Mutational analysis of a minibinder against a bacterial acetyltransferase

The target was a bacterial maltose O-acyltransferase (MAT)-like acetyltransferase.

Target sequence: MKKILRKISTKLHKLKIYYYKHILSNYKLNSKCKINMPTLFNTFKGSNIQIADDVILGFFPSPYFYDSYNHIDIRHGGGCYIKSKTVINNNFCLIANKCDIVIEENCFIGTNFKALNSDFHGLLVKDRNNEQAIKNADINIGKNCFIGDNVTVLKGVSLGQNCVVAAGSVVTKSFAKNSLIAGNPAKFIKEIENEV

Starting binder sequence: SELAEMRVFFRKVINRAKAKGDPNHTKSGIAEIGKYSVVINAPQKGPDDFEANVIISDDKKVKEIDVRFKNADELAEIVLKAFNQ

Predicted complex (target, then binder):
């Protein structure tokens, strides 16, 4: 009985992945990346999503595998670029407006990752619904970064290569290569010595 | 030369930041150039006026540089001069 129910659950999971990618999404992803989780690929007004063929989106048996989906939402000419050998765990959210989110090669990113390259609303009360007041800035995650669970990266952040971001961090500014960073807002903890 | 490579990299970032009349866009980039690791954020302040935050490092030190400039070649010269002082 349990073996049969697990087979059914696996098939339903794969159908949900298909439904998200081909029915709910409005963007036709031209990539052979491994999609292990229901993932929404949505674009608006000339936006682009490019994902390298050897990228892995989602992981069994990590948290949220059975009860979440991945959200990619690229607006107003923005771009999302996920480079070779990068792995992003379950329940991630990438939202871009006018600017880019770039995740370079060989990154390992934990569950519940969020990258938001826009304020989406103006800062002043009078500007909350004023599109001309929205601030947008690229996000760049350099090669070989290791990002813990529940990390949020905000607009304008560029992480140099080989950075490590502690779980639960909110990254609001850029950091040089080989940085261990942690906290909300994330701060430099120490240099990681990857080679002598 | 590392200066020539840095000029090429900064031109790439600056050309993406030339969206006219939109100070709300900041373009950025990451590069390894010779011994240097470079992180740049470059909002455009006017048609021919840019601001840059540059984090540049080698194996020994890190410097963060904030500067206004007119073109990528000027920026590359300023950054390398400031780093090597």
């Amino acid at each position: 009985m349990k073996k049969i129910l697990r087979k059914i659950s696996t098939k339903l999971h794969k159908l949900k992945i298909y439904y998200y990618k081909h029915i709910l999404s409005n963007y036709k992803l031209n990539s052979k990346c491994k999609i292990n989780m229901p993932t929404l690929f949505n674009t608006f007004k000339g936006s682009n999503i490019q994902i390298a063929d050897d990228v892995i989106l989602g992981f069994f048996p990590s948290p949220y595998f059975y009860d979440s989906y991945n959200h990619i939402d690229i607006r107003h000419g923005g771009g999302c670029y996920i480079k070779s050998k990068t792995v992003i765990n379950n329940n991630f959210c990438l939202i871009a407006n006018k600017c880019d989110i770039v995740i370079e090669e060989n990154c390992f990113i934990g569950t519940n990752f969020k990258a938001l390259n826009s304020d989406f609303h103006g800062l002043l009360v009078k500007d909350r619904n004023n599109e001309q007041a929205i601030k947008n800035a690229d996000i760049n995650i350099g090669k070989n970064c290791f990002i813990g669970d529940n990390v949020t990266v905000l607009k304008g952040v560029s992480l140099g290569q080989n950075c490590v971001v502690a779980a639960g961090s909110v990254v609001t500014k850029s950091f040089a290569k080989n940085s261990l960073i942690a906290g909300n807002p994330a701060k430099f903890i120490k240099e990681i010595e990857n080679e002598v | 030369s590392e200066l020539a490579e840095m000029r090429v990299f900064f031109r790439k970032v600056i050309n993406r930041a030339k969206a006219k009349g939109d100070p709300n866009h900041t373009k950025s980039g990451i590069a390894e150039i010779g011994k240097y690791s470079v992180v740049i954020n470059a909002p455009q302040k006017g048609p021919d006026d840019f601001e840059a935050n540059v984090i540049i490092s080698d194996d020994k030190k890190v410097k963060e540089i904030d500067v206004r400039f007119k073109n990528a070649d000027e920026l590359a010269e300023i950054v390398l001069k400031a780093f090597n002082q």

All structures and outcomes described here came from computation, and none was measured experimentally.

The first design changed I to H at position 30, in the binder's first strand, where the isoleucine had rested against target N140 and S158. The prediction for this mutation was that binding went down, so the starting sequence remained the baseline. The complex could not be modelled reliably, but a flat, polar imidazole may have fitted this site less well than an aliphatic side chain.

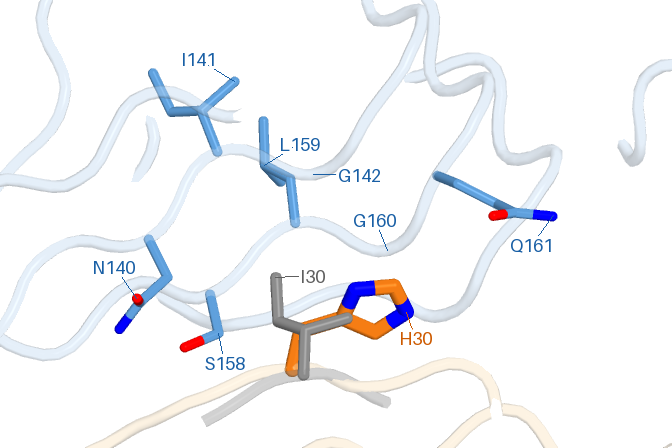
I to H at position 30 near target N140 and S158, with the old side chain in gray, the new one in orange and target residues in blue. Only one of the repeated predictions is pictured each time, with dashes for its possible hydrogen bonds; the discussion ignores those that don't recur across predictions.

The second design combined N to S at position 24 with V to L at position 62. Binder N24, in a loop, had hydrogen-bonded to the backbone of target Q132, I134 and N136 and lain against I134 and K135, while binder V62 had touched target A176. When both mutations were applied, contact with the target was expected to weaken, and neither was kept. No dependable binding geometry emerged. Serine may have been too short to replace the amide, although the larger leucine could also have been responsible.

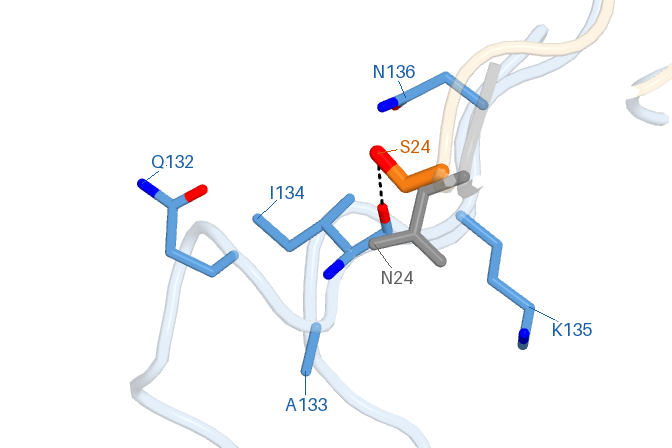
N to S at position 24, beside target Q132 through N136.

Next came K to I at position 27 and E to K at position 51. Binder K27 had only grazed target D138, and binder E51 had made no lasting contact. Against the target, this form was predicted to perform on a par with the baseline, which was retained. Binder I27 brushed target C99 and D138. Elsewhere, binder K20 and N41 gained hydrogen bonds to the target's K98 backbone and S158, respectively, while binder V39 lost its packing against S158. These changes may have offset one another.

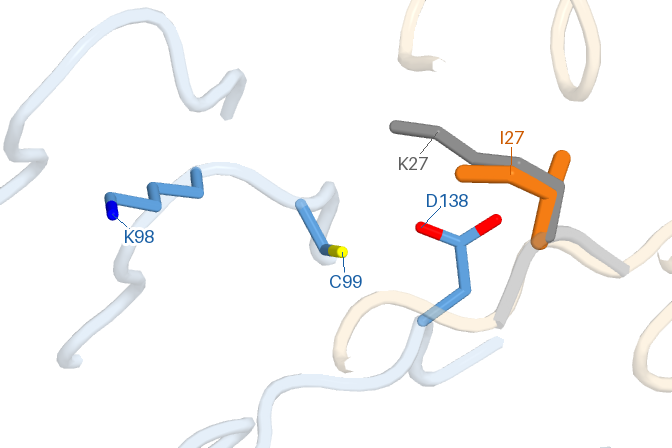
K to I at position 27, with target K98, C99 and D138.

The fourth design paired E to G at position 32 with N to Q at position 41. Binder E32 had leaned on target Q161, and binder N41 had hydrogen-bonded to target S174 and the G156 backbone. Where these mutations were made, the binder's predicted affinity slipped, and both were dropped. Its placement on the target was uncertain. Glycine may have loosened the first strand, or the longer glutamine may have overshot its partners.

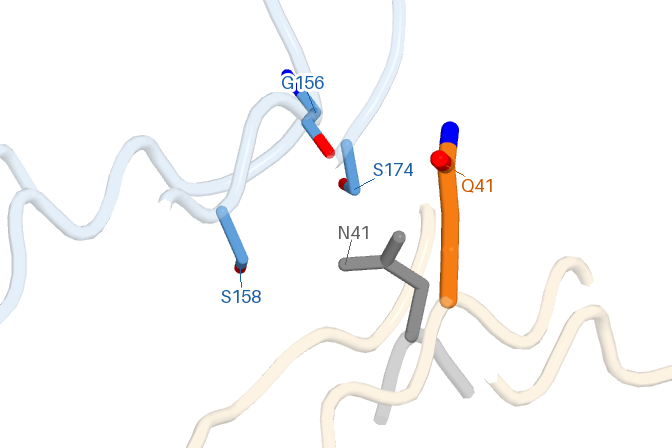
N to Q at position 41, with target G156, S158 and S174.

The fifth design changed H to Q at position 25, where the loop histidine had lain against target K98, C99 and N136. The computed verdict was that binding rose sharply, and this design became the baseline. Binder Q25 still met target K98 and C99, and binder D59 gained a salt bridge to target K177. A flexible amide may have let the binder settle more comfortably than the rigid ring had, although the local contacts hardly explained so large a gain.

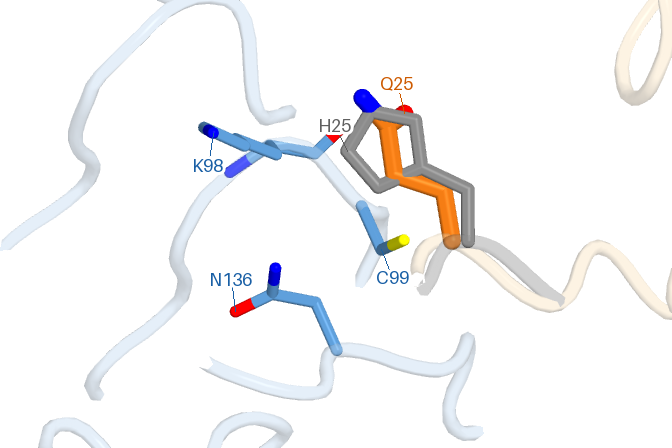
H to Q at position 25, with target K98, C99 and N136.

The sixth design introduced K to R at position 27 and S to G at position 28. Binder K27 had touched target C99 and hydrogen-bonded to the K98 backbone, while binder S28 had bonded to target N140 and, through its own backbone, to D138. With the pair applied, contact with the target was predicted to strengthen, and both were carried forward. Binder R27 stayed against target C99 and formed salt bridges with D100 and D138, and binder G28 kept the backbone bond. Arginine's broad, positive guanidinium group plausibly suited these aspartates, but its effect was not separated from that of glycine.

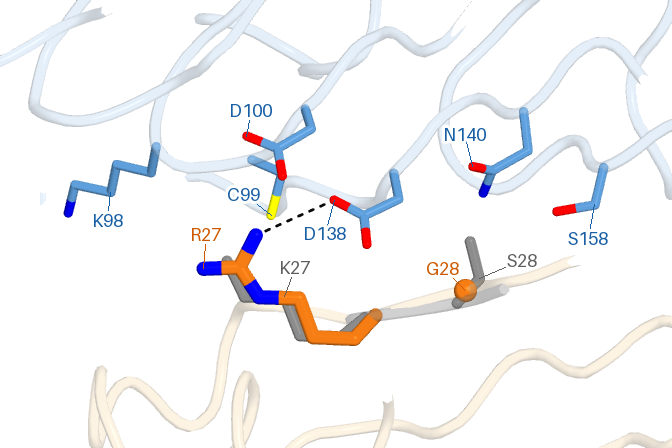
K to R at position 27 and S to G at position 28, with target C99, D100, D138 and N140.

The seventh design changed I to Q at position 40, a second-strand residue that had only skimmed target S158. Against the target, the glutamine form performed far worse than the baseline in the calculations and was discarded. It yielded no trustworthy complex. So marginal a contact did not explain the loss, and the isoleucine may instead have supported the binder's own fold.

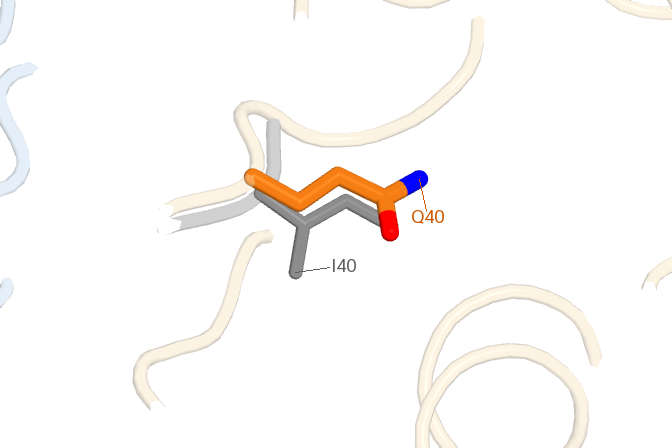
I to Q at position 40, with no target residue near enough to be drawn.

The eighth design joined T to M at position 26 with S to V at position 57. Binder T26 had paired its backbone with those of target N136 and D138 and rested on A137, whereas binder S57 had lightly touched target A176 and K177. With these mutations made, modelled affinity fell steeply, and the baseline stood. The new contacts could not be assigned with confidence. Losing a beta-branched residue, which favors an extended backbone, may have disturbed the pairing, though valine could have contributed.

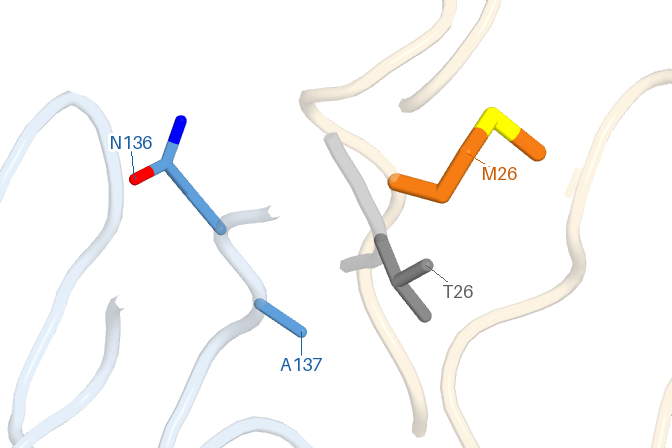
T to M at position 26, with target N136 and A137.

The ninth design combined V to L at position 39 with N to E at position 41. Binder V39 had sat against target S158, and binder N41 had hydrogen-bonded to the target's G156 backbone. The prediction here was a large drop in binding, and the pair was rejected. Binder L39 contacted target S158 and G160, but binder E41 merely grazed target G156. A carboxylate cannot donate a hydrogen bond to a backbone carbonyl, which offered a likely reason, although leucine was not tested alone.

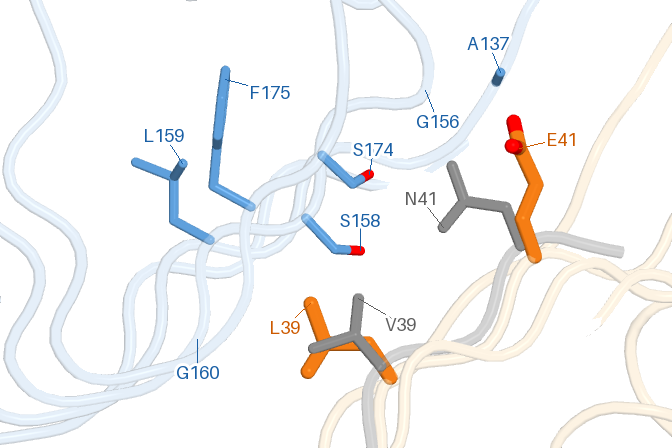
V to L at position 39 and N to E at position 41, with target G156, S158 and G160.

The tenth design changed G to K at position 28, where the glycine backbone had bonded to target D138. When this mutation was applied, contact with the target was expected to weaken greatly, so glycine stayed. No reliable arrangement of the chains was found. Since both serine and glycine had been accommodated, the long lysine probably lacked room.

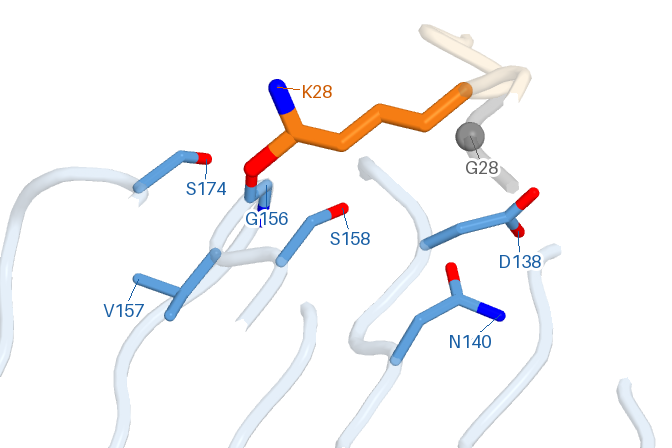
G to K at position 28, with target D138, N140 and S158.

The eleventh design carried R to P at position 16 and N to I at position 24. Binder R16, in the first helix, had formed salt bridges with target D100 and D138. Binder N24 had bonded to the backbone of target Q132 and N136 and touched K135. This form was predicted to perform far worse against the target than the baseline and was set aside. Its binding mode was unresolved. Proline removed a charge and probably strained the helix, while isoleucine lacked a hydrogen-bonding side chain, so either could have mattered.

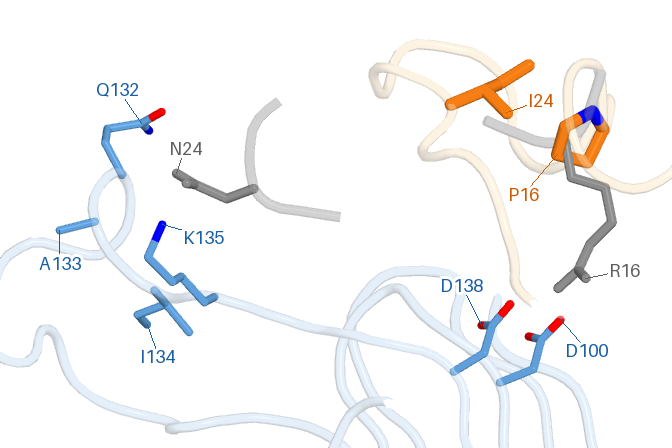
R to P at position 16 and N to I at position 24, laid onto the earlier design's pose, with target D100, Q132, K135 and D138.

The twelfth design changed V to S at position 39, where valine had contacted target S158. With this mutation in place, predicted affinity was roughly preserved, and the baseline was unchanged. Serine only brushed target S158, and binder I30 lost its packing against the same residue. Close nonpolar contact there thus appeared dispensable in this background.

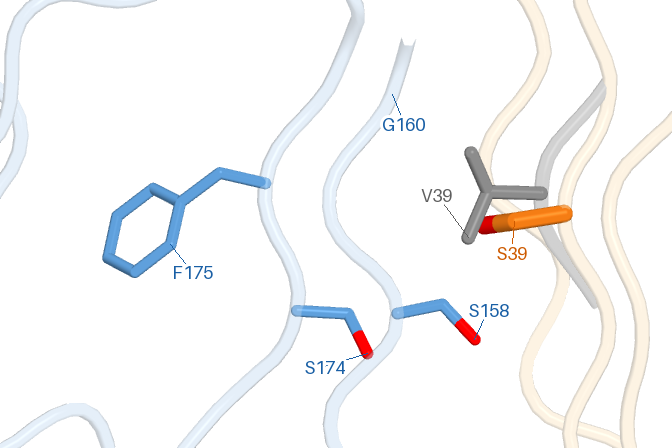
V to S at position 39, with target S158, G160, S174 and F175.

The thirteenth design paired R to H at position 16 with G to S at position 28. The arginine had bridged target D100 and D138, and the glycine backbone had bonded to D138. The computed result was that binding went down, and neither mutation was adopted. Binder H16 scarcely reached target D100. Binder S28 kept the backbone bond and added hydrogen bonds to target N140 and S158, while binder N41 lost its bond to target G156. The missing salt bridges may have outweighed anything serine added.

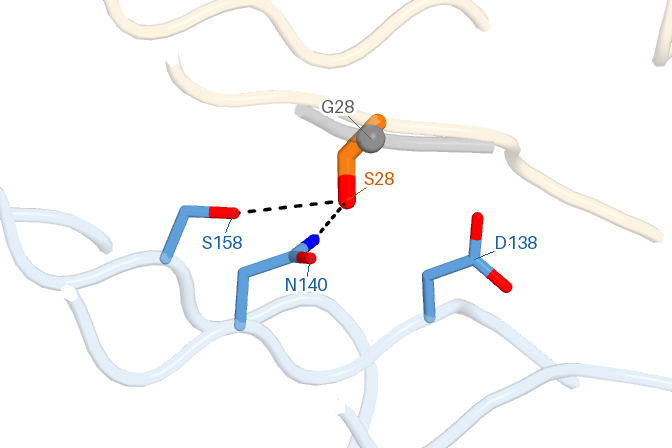
G to S at position 28, with target D138, N140 and S158.

The fourteenth design introduced P to S at position 43 and F to Y at position 50, in the second and third strands. Neither original residue had made persistent contact with the target. When both were applied, binding was predicted to strengthen, and this design became the baseline. The new residues also stayed clear of the target, and binder D22 lost a salt bridge to target K98, so the contacts did not explain the gain. An indirect effect on the binder's sheet was possible.

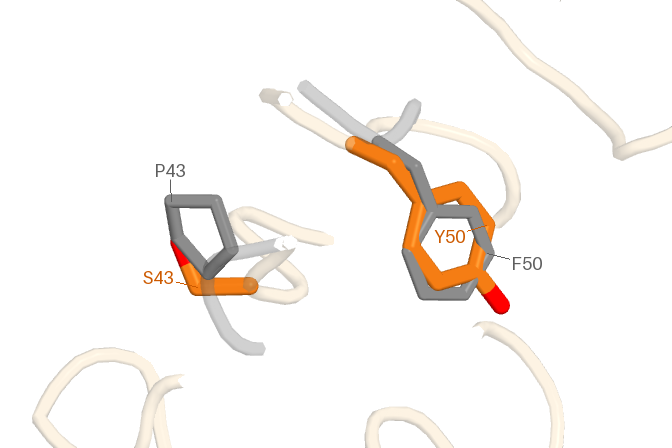
P to S at position 43 and F to Y at position 50, with no target residue near enough to be drawn.

The fifteenth design combined V to I at position 39 with N to H at position 41. Binder V39 had rested on target S158, and binder N41 had bonded to target S174 and the G156 backbone. Against the target, this form was computed to outperform the baseline, which it replaced. Binder H41 kept the bond to target G156, bonded to S158 and lay against D138 and G156. Binder I39 lightly touched target S158 through G160 and S174 through A176, while binder I55 lost its packing on target F175. Unlike glutamate, histidine could still donate a hydrogen bond, and its ring may have fitted better than a flexible glutamine, although isoleucine may have shared the credit.

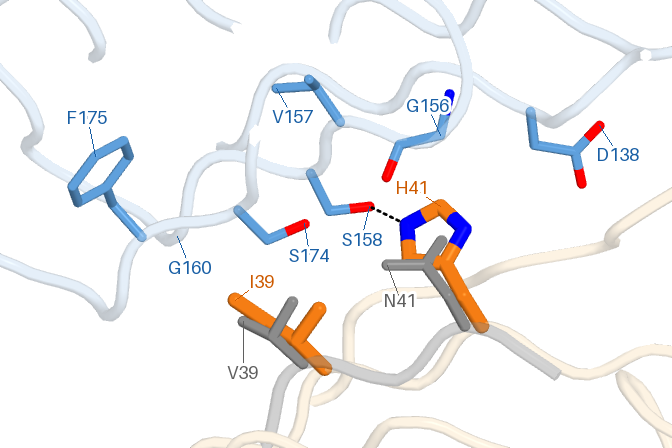
V to I at position 39 and N to H at position 41, with target D138, G156, S158 and S174.

The sixteenth design made the mutations T to I at position 26 and S to Y at position 57. The threonine had paired with the backbone of target N136 and D138 and touched A137, and the serine had grazed target A176 and K177. Where both were made, predicted affinity slipped, and the baseline was kept. Binder I26 preserved threonine's contacts, while binder Y57 pressed against target A176 and K177 and bonded to the latter's backbone. Binder K20 and N24 gained hydrogen bonds, but binder S37 and I55 lost packing on target K177 and A176, and the K177 salt bridge passed from binder D59 to E32. The bulky tyrosine may have displaced its neighbors, though a cost from isoleucine could not be excluded.

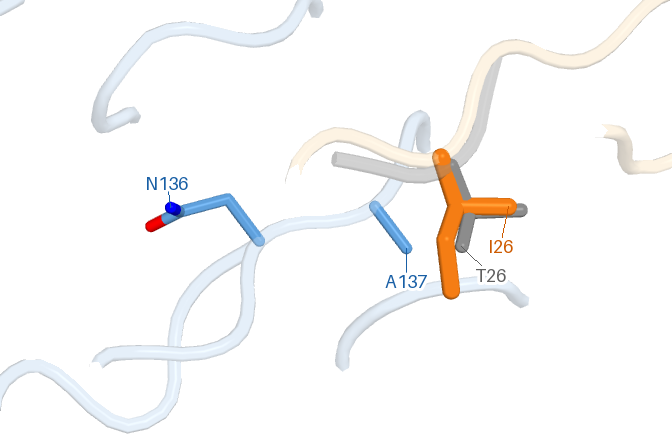
T to I at position 26, with target N136 and A137.

The best design overall was therefore the fifteenth, which had a confidently modelled interface and was predicted to bind far better than the start. It carried H to Q at position 25, K to R at position 27, S to G at position 28, V to I at position 39, N to H at position 41, P to S at position 43 and F to Y at position 50.

Final binder sequence: SELAEMRVFFRKVINRAKAKGDPNQTRGGIAEIGKYSVIIHASQKGPDDYEANVIISDDKKVKEIDVRFKNADELAEIVLKAFNQ

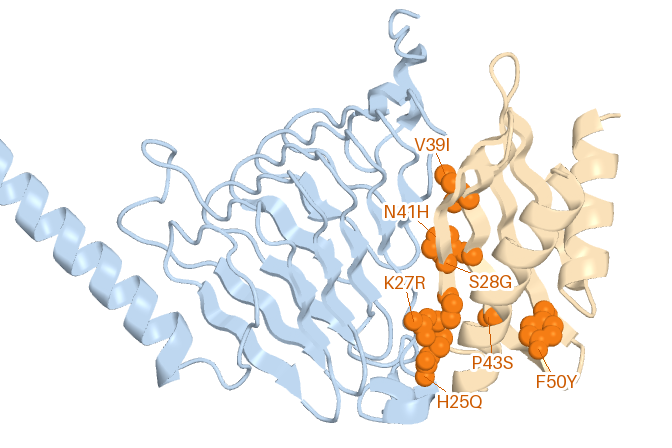
The whole final complex, with the target in pale blue, the binder in pale orange and side chains that differ from the start as orange spheres.

Taken together, the predictions favored a binder whose residues 24 to 28 ran along target N136 to D138, held by backbone hydrogen bonds. In this segment they favored amides at positions 24 and 25, threonine at 26 and a very small residue at 28, with arginines at 27 and nearby 16 facing the acidic patch of target D100 and D138. At binder position 41 they favored a hydrogen-bond donor fitted to the target's G156 backbone, best seen with histidine alongside isoleucine at 39, a position that also tolerated serine. Aliphatic binder residues completed the interface, I30 against target N140 and S158 and I55 and V62 around target A176, together with the acidic binder D59 opposite target K177. Away from the main contacts, the predictions favored keeping binder I40 and pairing S43 with Y50. They disfavored lysine at 28, histidine at 30 and glutamine at 40 and, on the weaker evidence of paired mutations, replacing R16, N24 or T26, or placing glutamate or glutamine at 41 or a larger residue at 57.